The target is a bacterial DUF4440 domain-containing protein, or possibly a single domain of it. The site spreads over several strands, their neighbouring loops and part of a helix, and mixes basic and acidic side chains with exposed backbone.

Target sequence: MDFKTVIELEKKLLDPSVRKDSTAVDQLLDDSFIEFGTSGRTYDKKIIVERLSEEAPAVVEAYDFSAVQLAPDVIQLRFKTRRRTEDGSLTASLRSSIWKKSGQNWKMIFHQGTKTIP

The starting design is a helical minibinder of 90 residues: MIPKDFSELTQEDLLELAEILMGFPGFSIDEADEIAADIQEYGDDPASRERIARILAAAGRRIVRWLERKGRYEKADRLRREMRKIIGFR

The predicted pose of the binder on its target:
Amino acid sequence: MDFKTVIELEKKLLDPSVRKDSTAVDQLLDDSFIEFGTSGRTYDKKIIVERLSEEAPAVVEAYDFSAVQLAPDVIQLRFKTRRRTEDGSLTASLRSSIWKKSGQNWKMIFHQGTKTIP
Amino acid sequence: MIPKDFSELTQEDLLELAEILMGFPGFSIDEADEIAADIQEYGDDPASRERIARILAAAGRRIVRWLERKGRYEKADRLRREMRKIIGFR
Repeated sequence: MDFKTVIELEKKLLDPSVRKDSTAVDQLLDDSFIEFGTSGRTYDKKIIVERLSEEAPAVVEAYDFSAVQLAPDVIQLRFKTRRRTEDGSLTASLRSSIWKKSGQNWKMIFHQGTKTIP
Repeated sequence: MIPKDFSELTQEDLLELAEILMGFPGFSIDEADEIAADIQEYGDDPASRERIARILAAAGRRIVRWLERKGRYEKADRLRREMRKIIGFR
């Protein structure tokens, strides 16, 4: 039940209609949220909420989800994404997200993407 | 300032182009991060630099078109001017 719930929340954050809604994104991210990019850069909640609301819609496929219970209120998701670049080639990433239950709601506390072979 | 051919761009030039795009709405943070990683890994290779430059220029044109569709013509013109400082850009 919780694994399905958290996977659906992750998929919401990939949905362009949700990404442009800064209130929805704010509610899905913990205030301590940190993302490690494949470039080695770090992004905090403020940067993510600002940037997602202003980006042009893009098609990103997410697939091969699995979930691991790390603690009673902590779930790690593992999945893959792929996207077509401007030159028509594919780029792919391995993804890890950590979700923590806060009251009745799950919030993402961490995300990391690692570039991989498509 | 004289714009460079894509074949003349340095790794620093590519990072500057990416930074320009990051200063405008429309550019995806995921795309920017992936390009930054590519510049870090392949920036020593001239053919890779040229490919990345073409990707950045194409992204810039896409964002200009998106801004214009949103009626944000002043911002679209500003993006054109910023890109033109480094490369030939329509």

Nothing here was measured: the structures and the effects on binding are all computed predictions.

At the start, the binder's second helix lies across the target's strands, its first helix and the following loop meet target Arg41 and the stretch from Arg51 to Ala56, and its third helix covers the loop carrying target Glu86 and Asp87. Each step makes substitutions in the incumbent, the best design so far, and is judged against it.

If M22E/G26F is introduced, the predicted verdict for binding is impairment. In the binder's first helix, Met22 lay against target Arg51 and made a backbone hydrogen bond to it. Glu22 pairs with target Arg41 instead, and binder Glu19 loses that partner. In the loop, Phe26 keeps the glycine's backbone bonds to target Glu54 and Ala56 and adds packing against the latter. This step alone cannot apportion the blame.

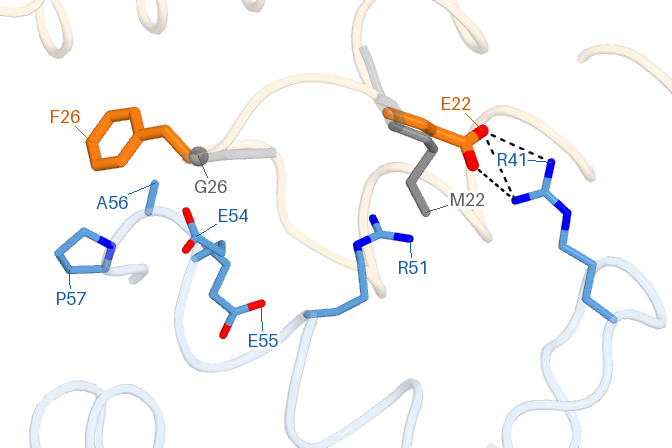
G26F and M22E near target Arg41, Arg51, Glu54 and Ala56, with old side chains in gray, new ones in orange and target residues in blue. Each close-up shows one of several predicted models, with close polar atoms joined by dashes; the text follows the consensus of the predictions, so the two can differ.

Should E34L/D38Y be made, recognition of the target is expected to deteriorate sharply. These two acids on the binder's second helix formed salt bridges with target Arg83 and Lys115, respectively. Leu34 settles against target Thr91 and Lys115, while Tyr38 finds no lasting partner. Hydrophobic contact seems a poor exchange for both charge pairs on this basic patch.

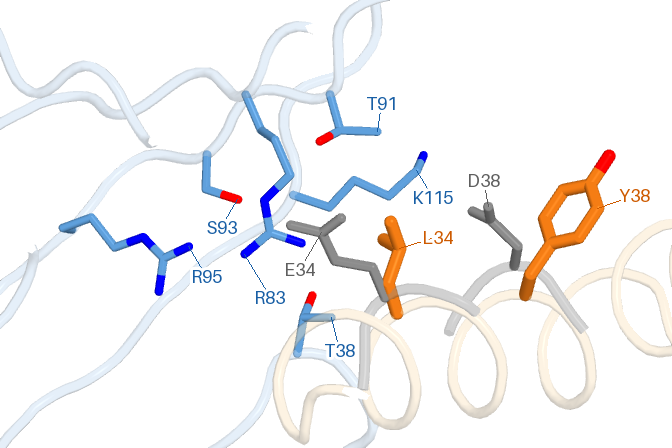
E34L and D38Y with target Arg83, Thr91 and Lys115.

The D30E/E34T variant is one to drop, as it is predicted to bind worse. Binder Asp30 sat near the like charge of target Glu35, and the longer Glu30 reaches target Arg95, which looks helpful. But Thr34 gives up the bridge to target Arg83 and gains nothing, and binder Glu19 loses target Arg41. Threonine, branched close to the backbone, may also sit badly in the helix.

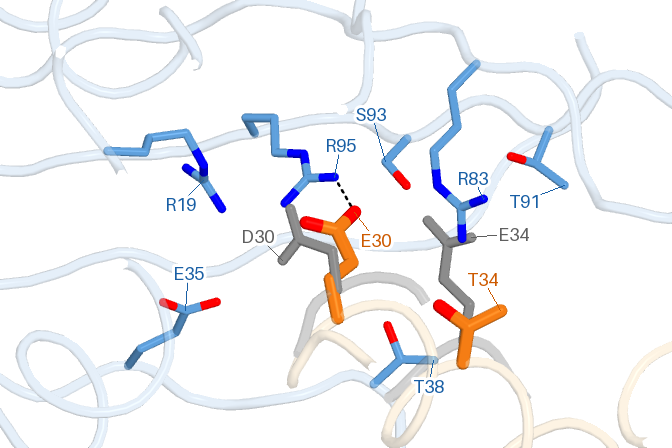
D30E and E34T with target Glu35, Arg83 and Arg95.

Introducing I29Y/D38N leaves predicted affinity about where it was. Binder Ile29, early in the second helix, rests against target Tyr43 and Arg51. Tyrosine keeps both, extends to target Ile48 and Leu52, and hydrogen-bonds to target Glu35. Binder Asn38 holds target Lys115 by a hydrogen bond in place of a salt bridge. Gains and losses may cancel, and neither substitution is kept.

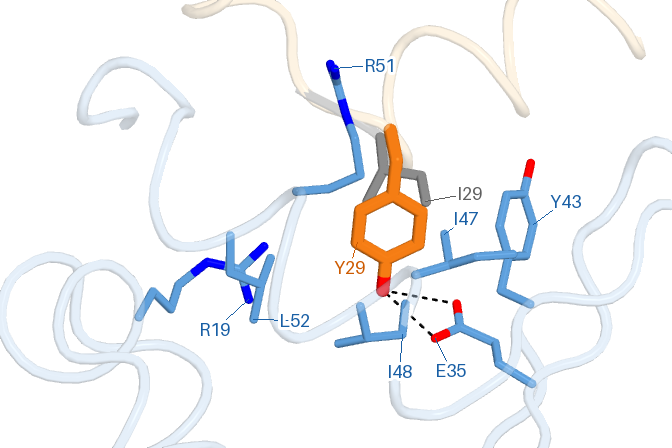
I29Y among target Glu35, Tyr43, Ile48, Arg51 and Leu52.

If I29D/A36E is introduced, the forecast for binding is severe impairment. Both new acids find partners: Asp29 adds a salt bridge to its contact with target Arg51, and Glu36 bonds to target Ser39 and Arg41, which the alanine only grazed. However, binder Asp33 and Ala37 lose some hold on target Ser39, and binder Gly26 loses its backbone bond to target Ala56. The new charge pairs may come at the expense of a close fit.

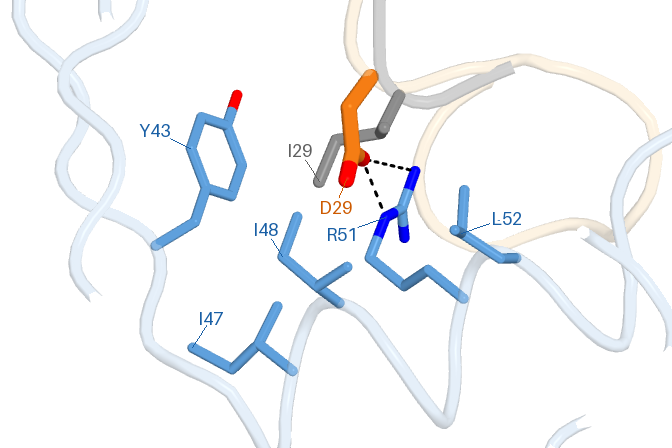
I29D beside target Tyr43, Ile48 and Arg51.

Should W66M be made, modelled recognition falls off steeply. Trp66, on the binder's third helix, lays its ring against target Ala56, which methionine hardly reaches. Binder Gly26 again loses its bond to that alanine, and binder Pro25 leaves target Glu54. The broad indole probably helps hold the two loops together.

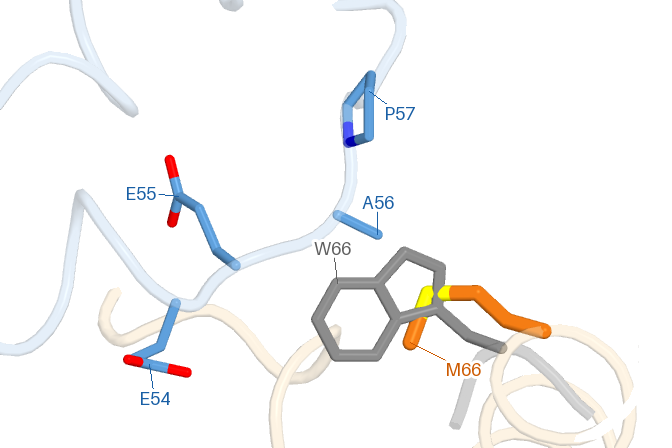
W66M with target Glu54, Glu55, Ala56 and Pro57.

The E34Q variant brings no real gain or loss in predicted binding and is set aside. The amide gives up the bridge to target Arg83 and just brushes target Ser93, while binder Asp30 takes over the arginine. The charge at binder position 34 thus looks dispensable, at least when a neighbouring acid can stand in.

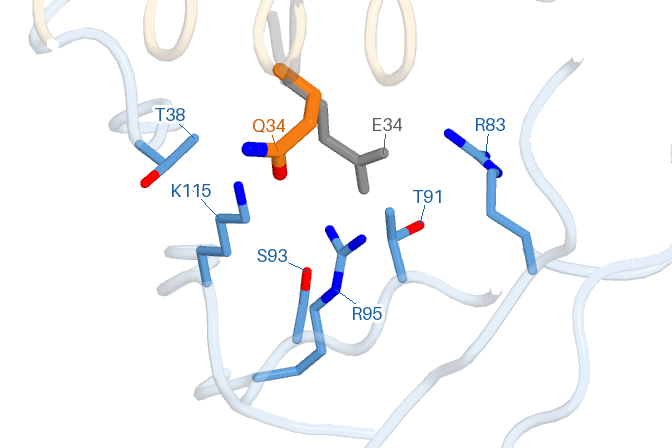
E34Q with target Arg83, Thr91 and Ser93.

Introducing F24H/D30E lowers the binder's computed affinity. In the binder's loop, histidine is as marginal a contact for target Arg51 as phenylalanine was. Glu30 trades the aspartate's closeness to target Glu35 for a salt bridge, this time with target Arg19. Binder Pro25 and Ile29 slip off target Glu54 and Arg51, perhaps because the loop shifts, though neither substitution is tested alone.

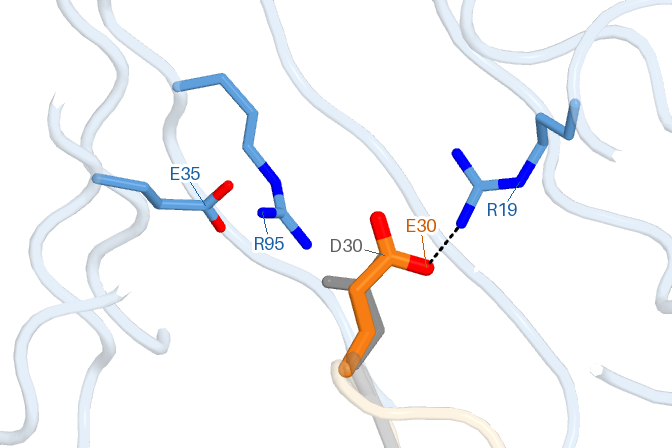
D30E with target Arg19, Glu35 and Arg95.

If M22E is introduced alone, the predicted verdict is improvement, and this design becomes the incumbent. Glu22 again exchanges methionine's contacts with target Arg51 for a bridge to target Arg41, replacing that of binder Glu19, and binder Trp66 gains contact with target Pro57. Position 22 may simply be the better place from which to reach that arginine. The comparison also points to G26F as the liability in the first step, possibly because the loop needs glycine's backbone freedom.

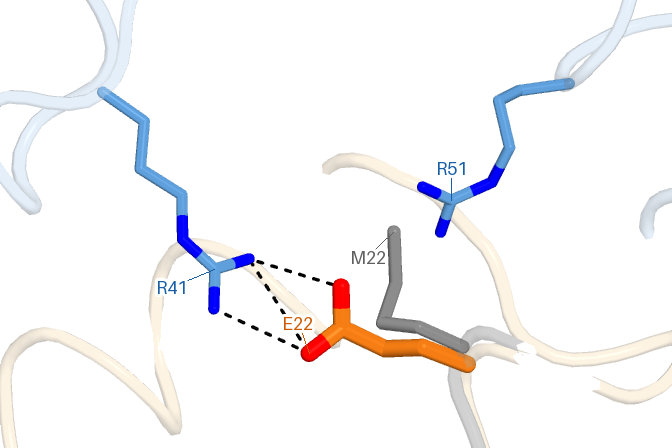
M22E with target Arg41 and Arg51.

Should P25D/A58R be made, recognition is predicted to deteriorate badly. In the binder's loop, Asp25 stays against target Glu54, as proline did, and makes a backbone bond to target Ala56, but binder Gly26 loses its bonds to both. On the third helix, Arg58 scarcely meets target Glu86, where alanine fitted closely, despite the opposite charges. Either lost proline rigidity or added bulk could be responsible.

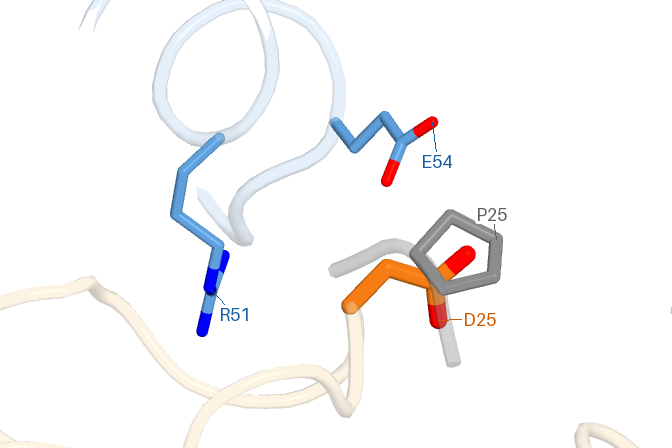
P25D beside target Arg51 and Glu54.

The Q40I variant is modelled to bind about as well as the incumbent and is not kept. Glutamine and isoleucine both only skim target Ser39 from the binder's second helix, so this position seems peripheral.

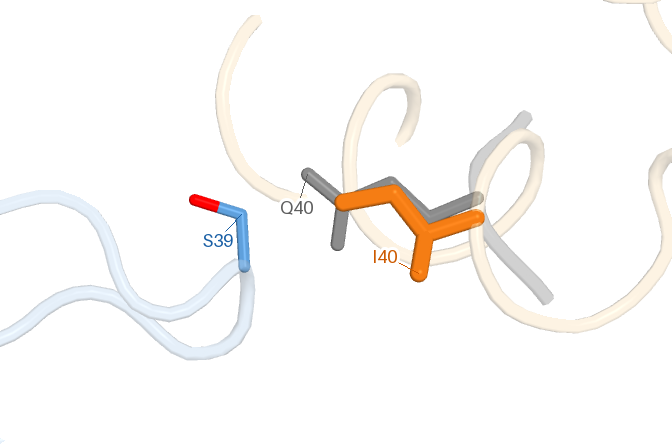
Q40I beside target Ser39.

Introducing D77A keeps expected affinity about level, and the incumbent stands. The position is on the binder's fourth helix, where neither aspartate nor alanine makes a persistent contact with the target.

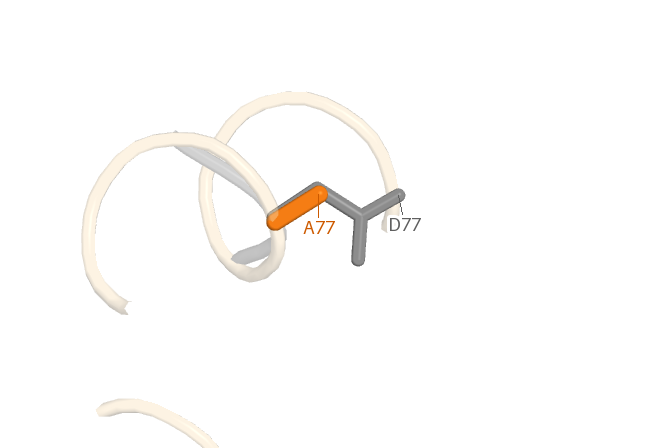
D77A, with no target residue near enough to draw.

If R62Y is introduced, the computed verdict is essentially no change. Arg62, on the binder's third helix, both leans on target Glu86 and pairs with its charge. Tyrosine loses the salt bridge but keeps the packing, reaches target Ala56 and hydrogen-bonds to the backbone of target Pro57. It looks like an even trade, and the arginine stays.

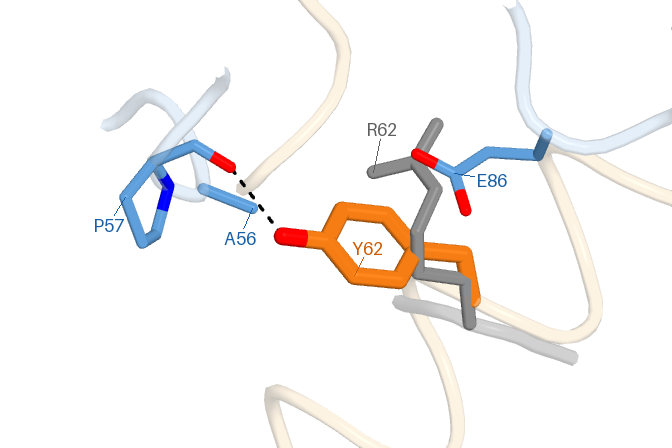
R62Y with target Ala56, Pro57 and Glu86.

Should D33E/A36L be made, recognition is expected to improve, and both second-helix substitutions join M22E in the incumbent. Binder Asp33 hydrogen-bonded to the backbone of target Thr38 and Ser39 and to the side chains of target Ser39 and Tyr43. Glu33, a methylene longer, preserves this network and adds a salt bridge to target Arg41. Leu36 fits against target Ser39 and Arg41, which alanine could scarcely reach. Either or both may supply the gain.

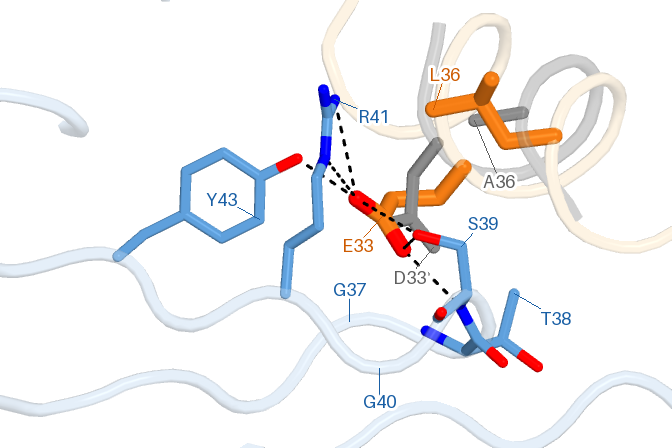
D33E and A36L with target Thr38, Ser39, Arg41 and Tyr43.

The K70Q variant comes out about even in predicted binding and is not carried forward. Neither side chain engages the target from this end of the binder's third helix. A bridge appears elsewhere, between binder Glu31 and target Arg83, without evident benefit.

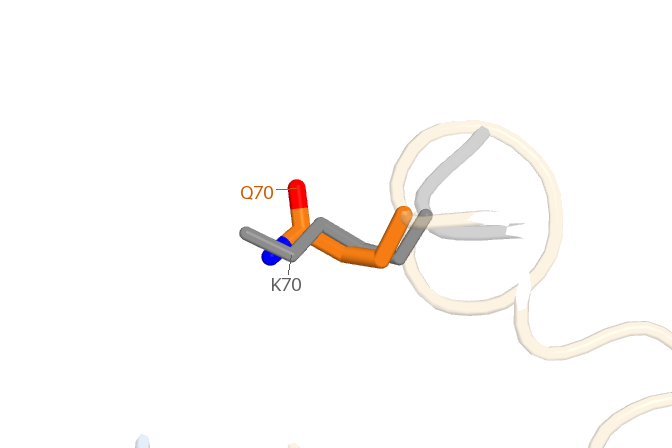
K70Q, with no target residue within drawing range.

Introducing R62W lowers predicted affinity. Tryptophan lies against target Glu86 but cannot replace the arginine's salt bridge. The binder's own Arg51 also lets go of target Asp87 and Ser89, and binder Glu33 loses target Arg41. Since tyrosine was tolerated here in the previous incumbent, lost charge is unlikely to be the whole explanation; the larger ring makes no compensating hydrogen bond and may displace the helix.

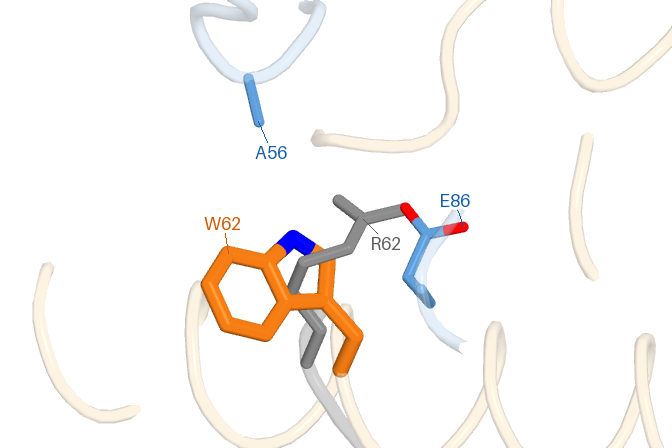
R62W with target Ala56 and Glu86.

If A59N is introduced, the modelled result is a large impairment of binding. Ala59, on the binder's third helix, sits snugly against target Glu86, whereas asparagine makes only glancing contact. The binder's loop also rearranges, forming new backbone bonds while Gly26 loses its bond to target Glu54 and Ser28 leaves target Glu55. A larger, polar side chain probably does not fit here and alters how the binder sits.

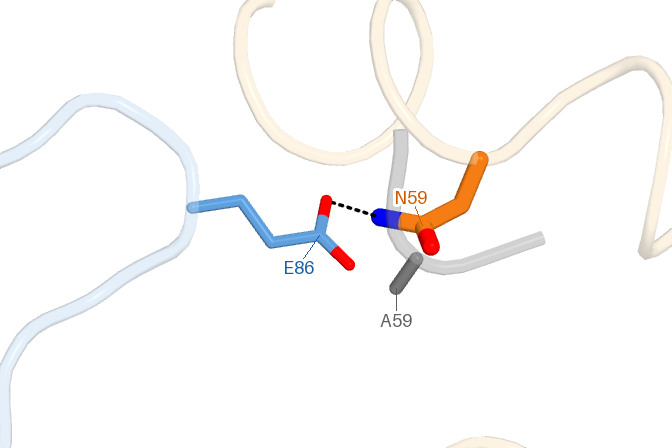
A59N beside target Glu86.

Should E22S be made, recognition is predicted to deteriorate. In the incumbent, binder Glu22 bridges both target Arg41 and Arg51. Serine offers only a backbone hydrogen bond to the latter, and binder Glu33 loses its bridge to the former. Together with the methionine comparison, this suggests that the position benefits from a negative charge with enough reach.

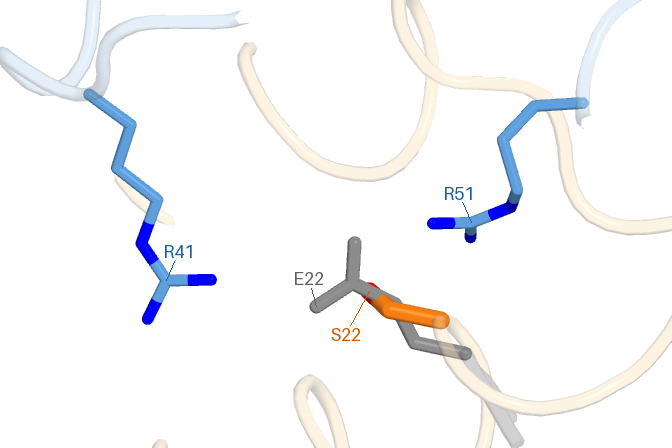
E22S with target Arg41 and Arg51.

The best design overall carries M22E/D33E/A36L. It is predicted to bind better than the starting design, and its interface is modelled with confidence.

Final sequence: MIPKDFSELTQEDLLELAEILEGFPGFSIDEAEEILADIQEYGDDPASRERIARILAAAGRRIVRWLERKGRYEKADRLRREMRKIIGFR

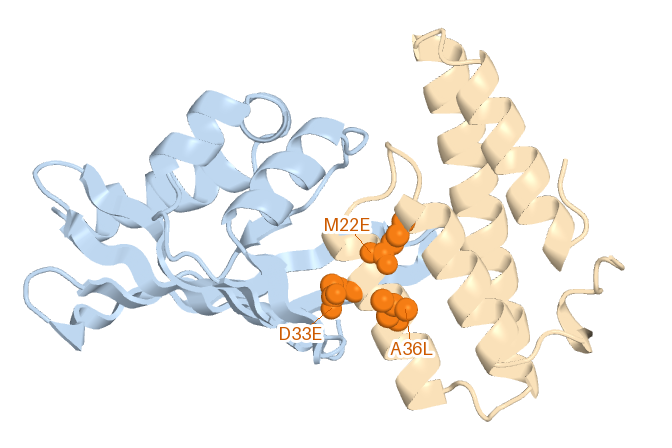
The whole final complex, with the target in pale blue, the binder in pale orange and the side chains of M22E/D33E/A36L as orange spheres.

The predictions favor a binder that gathers acids around target Arg41. Glutamate at binder position 22 spans that arginine and target Arg51, while glutamate at 33 reaches it and also bonds to target Thr38, Ser39 and Tyr43. Leucine at binder position 36 adds packing alongside, although the substitutions at 33 and 36 are supported only as a pair.

They also favor preserving the backbone pairing of binder Gly26 with target Glu54 and Ala56, with the binder's Pro25 beside it and its large Trp66 ring nearby. Against target Glu86, the preference is for alanine at binder position 59, probably alanine at 58, and arginine or tyrosine rather than tryptophan at 62. The basic patch at target Arg83 and Lys115 appears to suit acids or amides at binder positions 34 and 38, and binder position 29 seems best left hydrophobic or aromatic. The substitutions tried at binder positions 40, 70 and 77 make little difference.

The things to avoid, on these predictions, are shrinking binder Trp66, crowding its Gly26 or Ala59, removing the charge of its Glu22, and making its positions 34 and 38 both hydrophobic. A new salt bridge is no guarantee of better predicted binding, particularly when existing backbone bonds or close packing are lost along the way.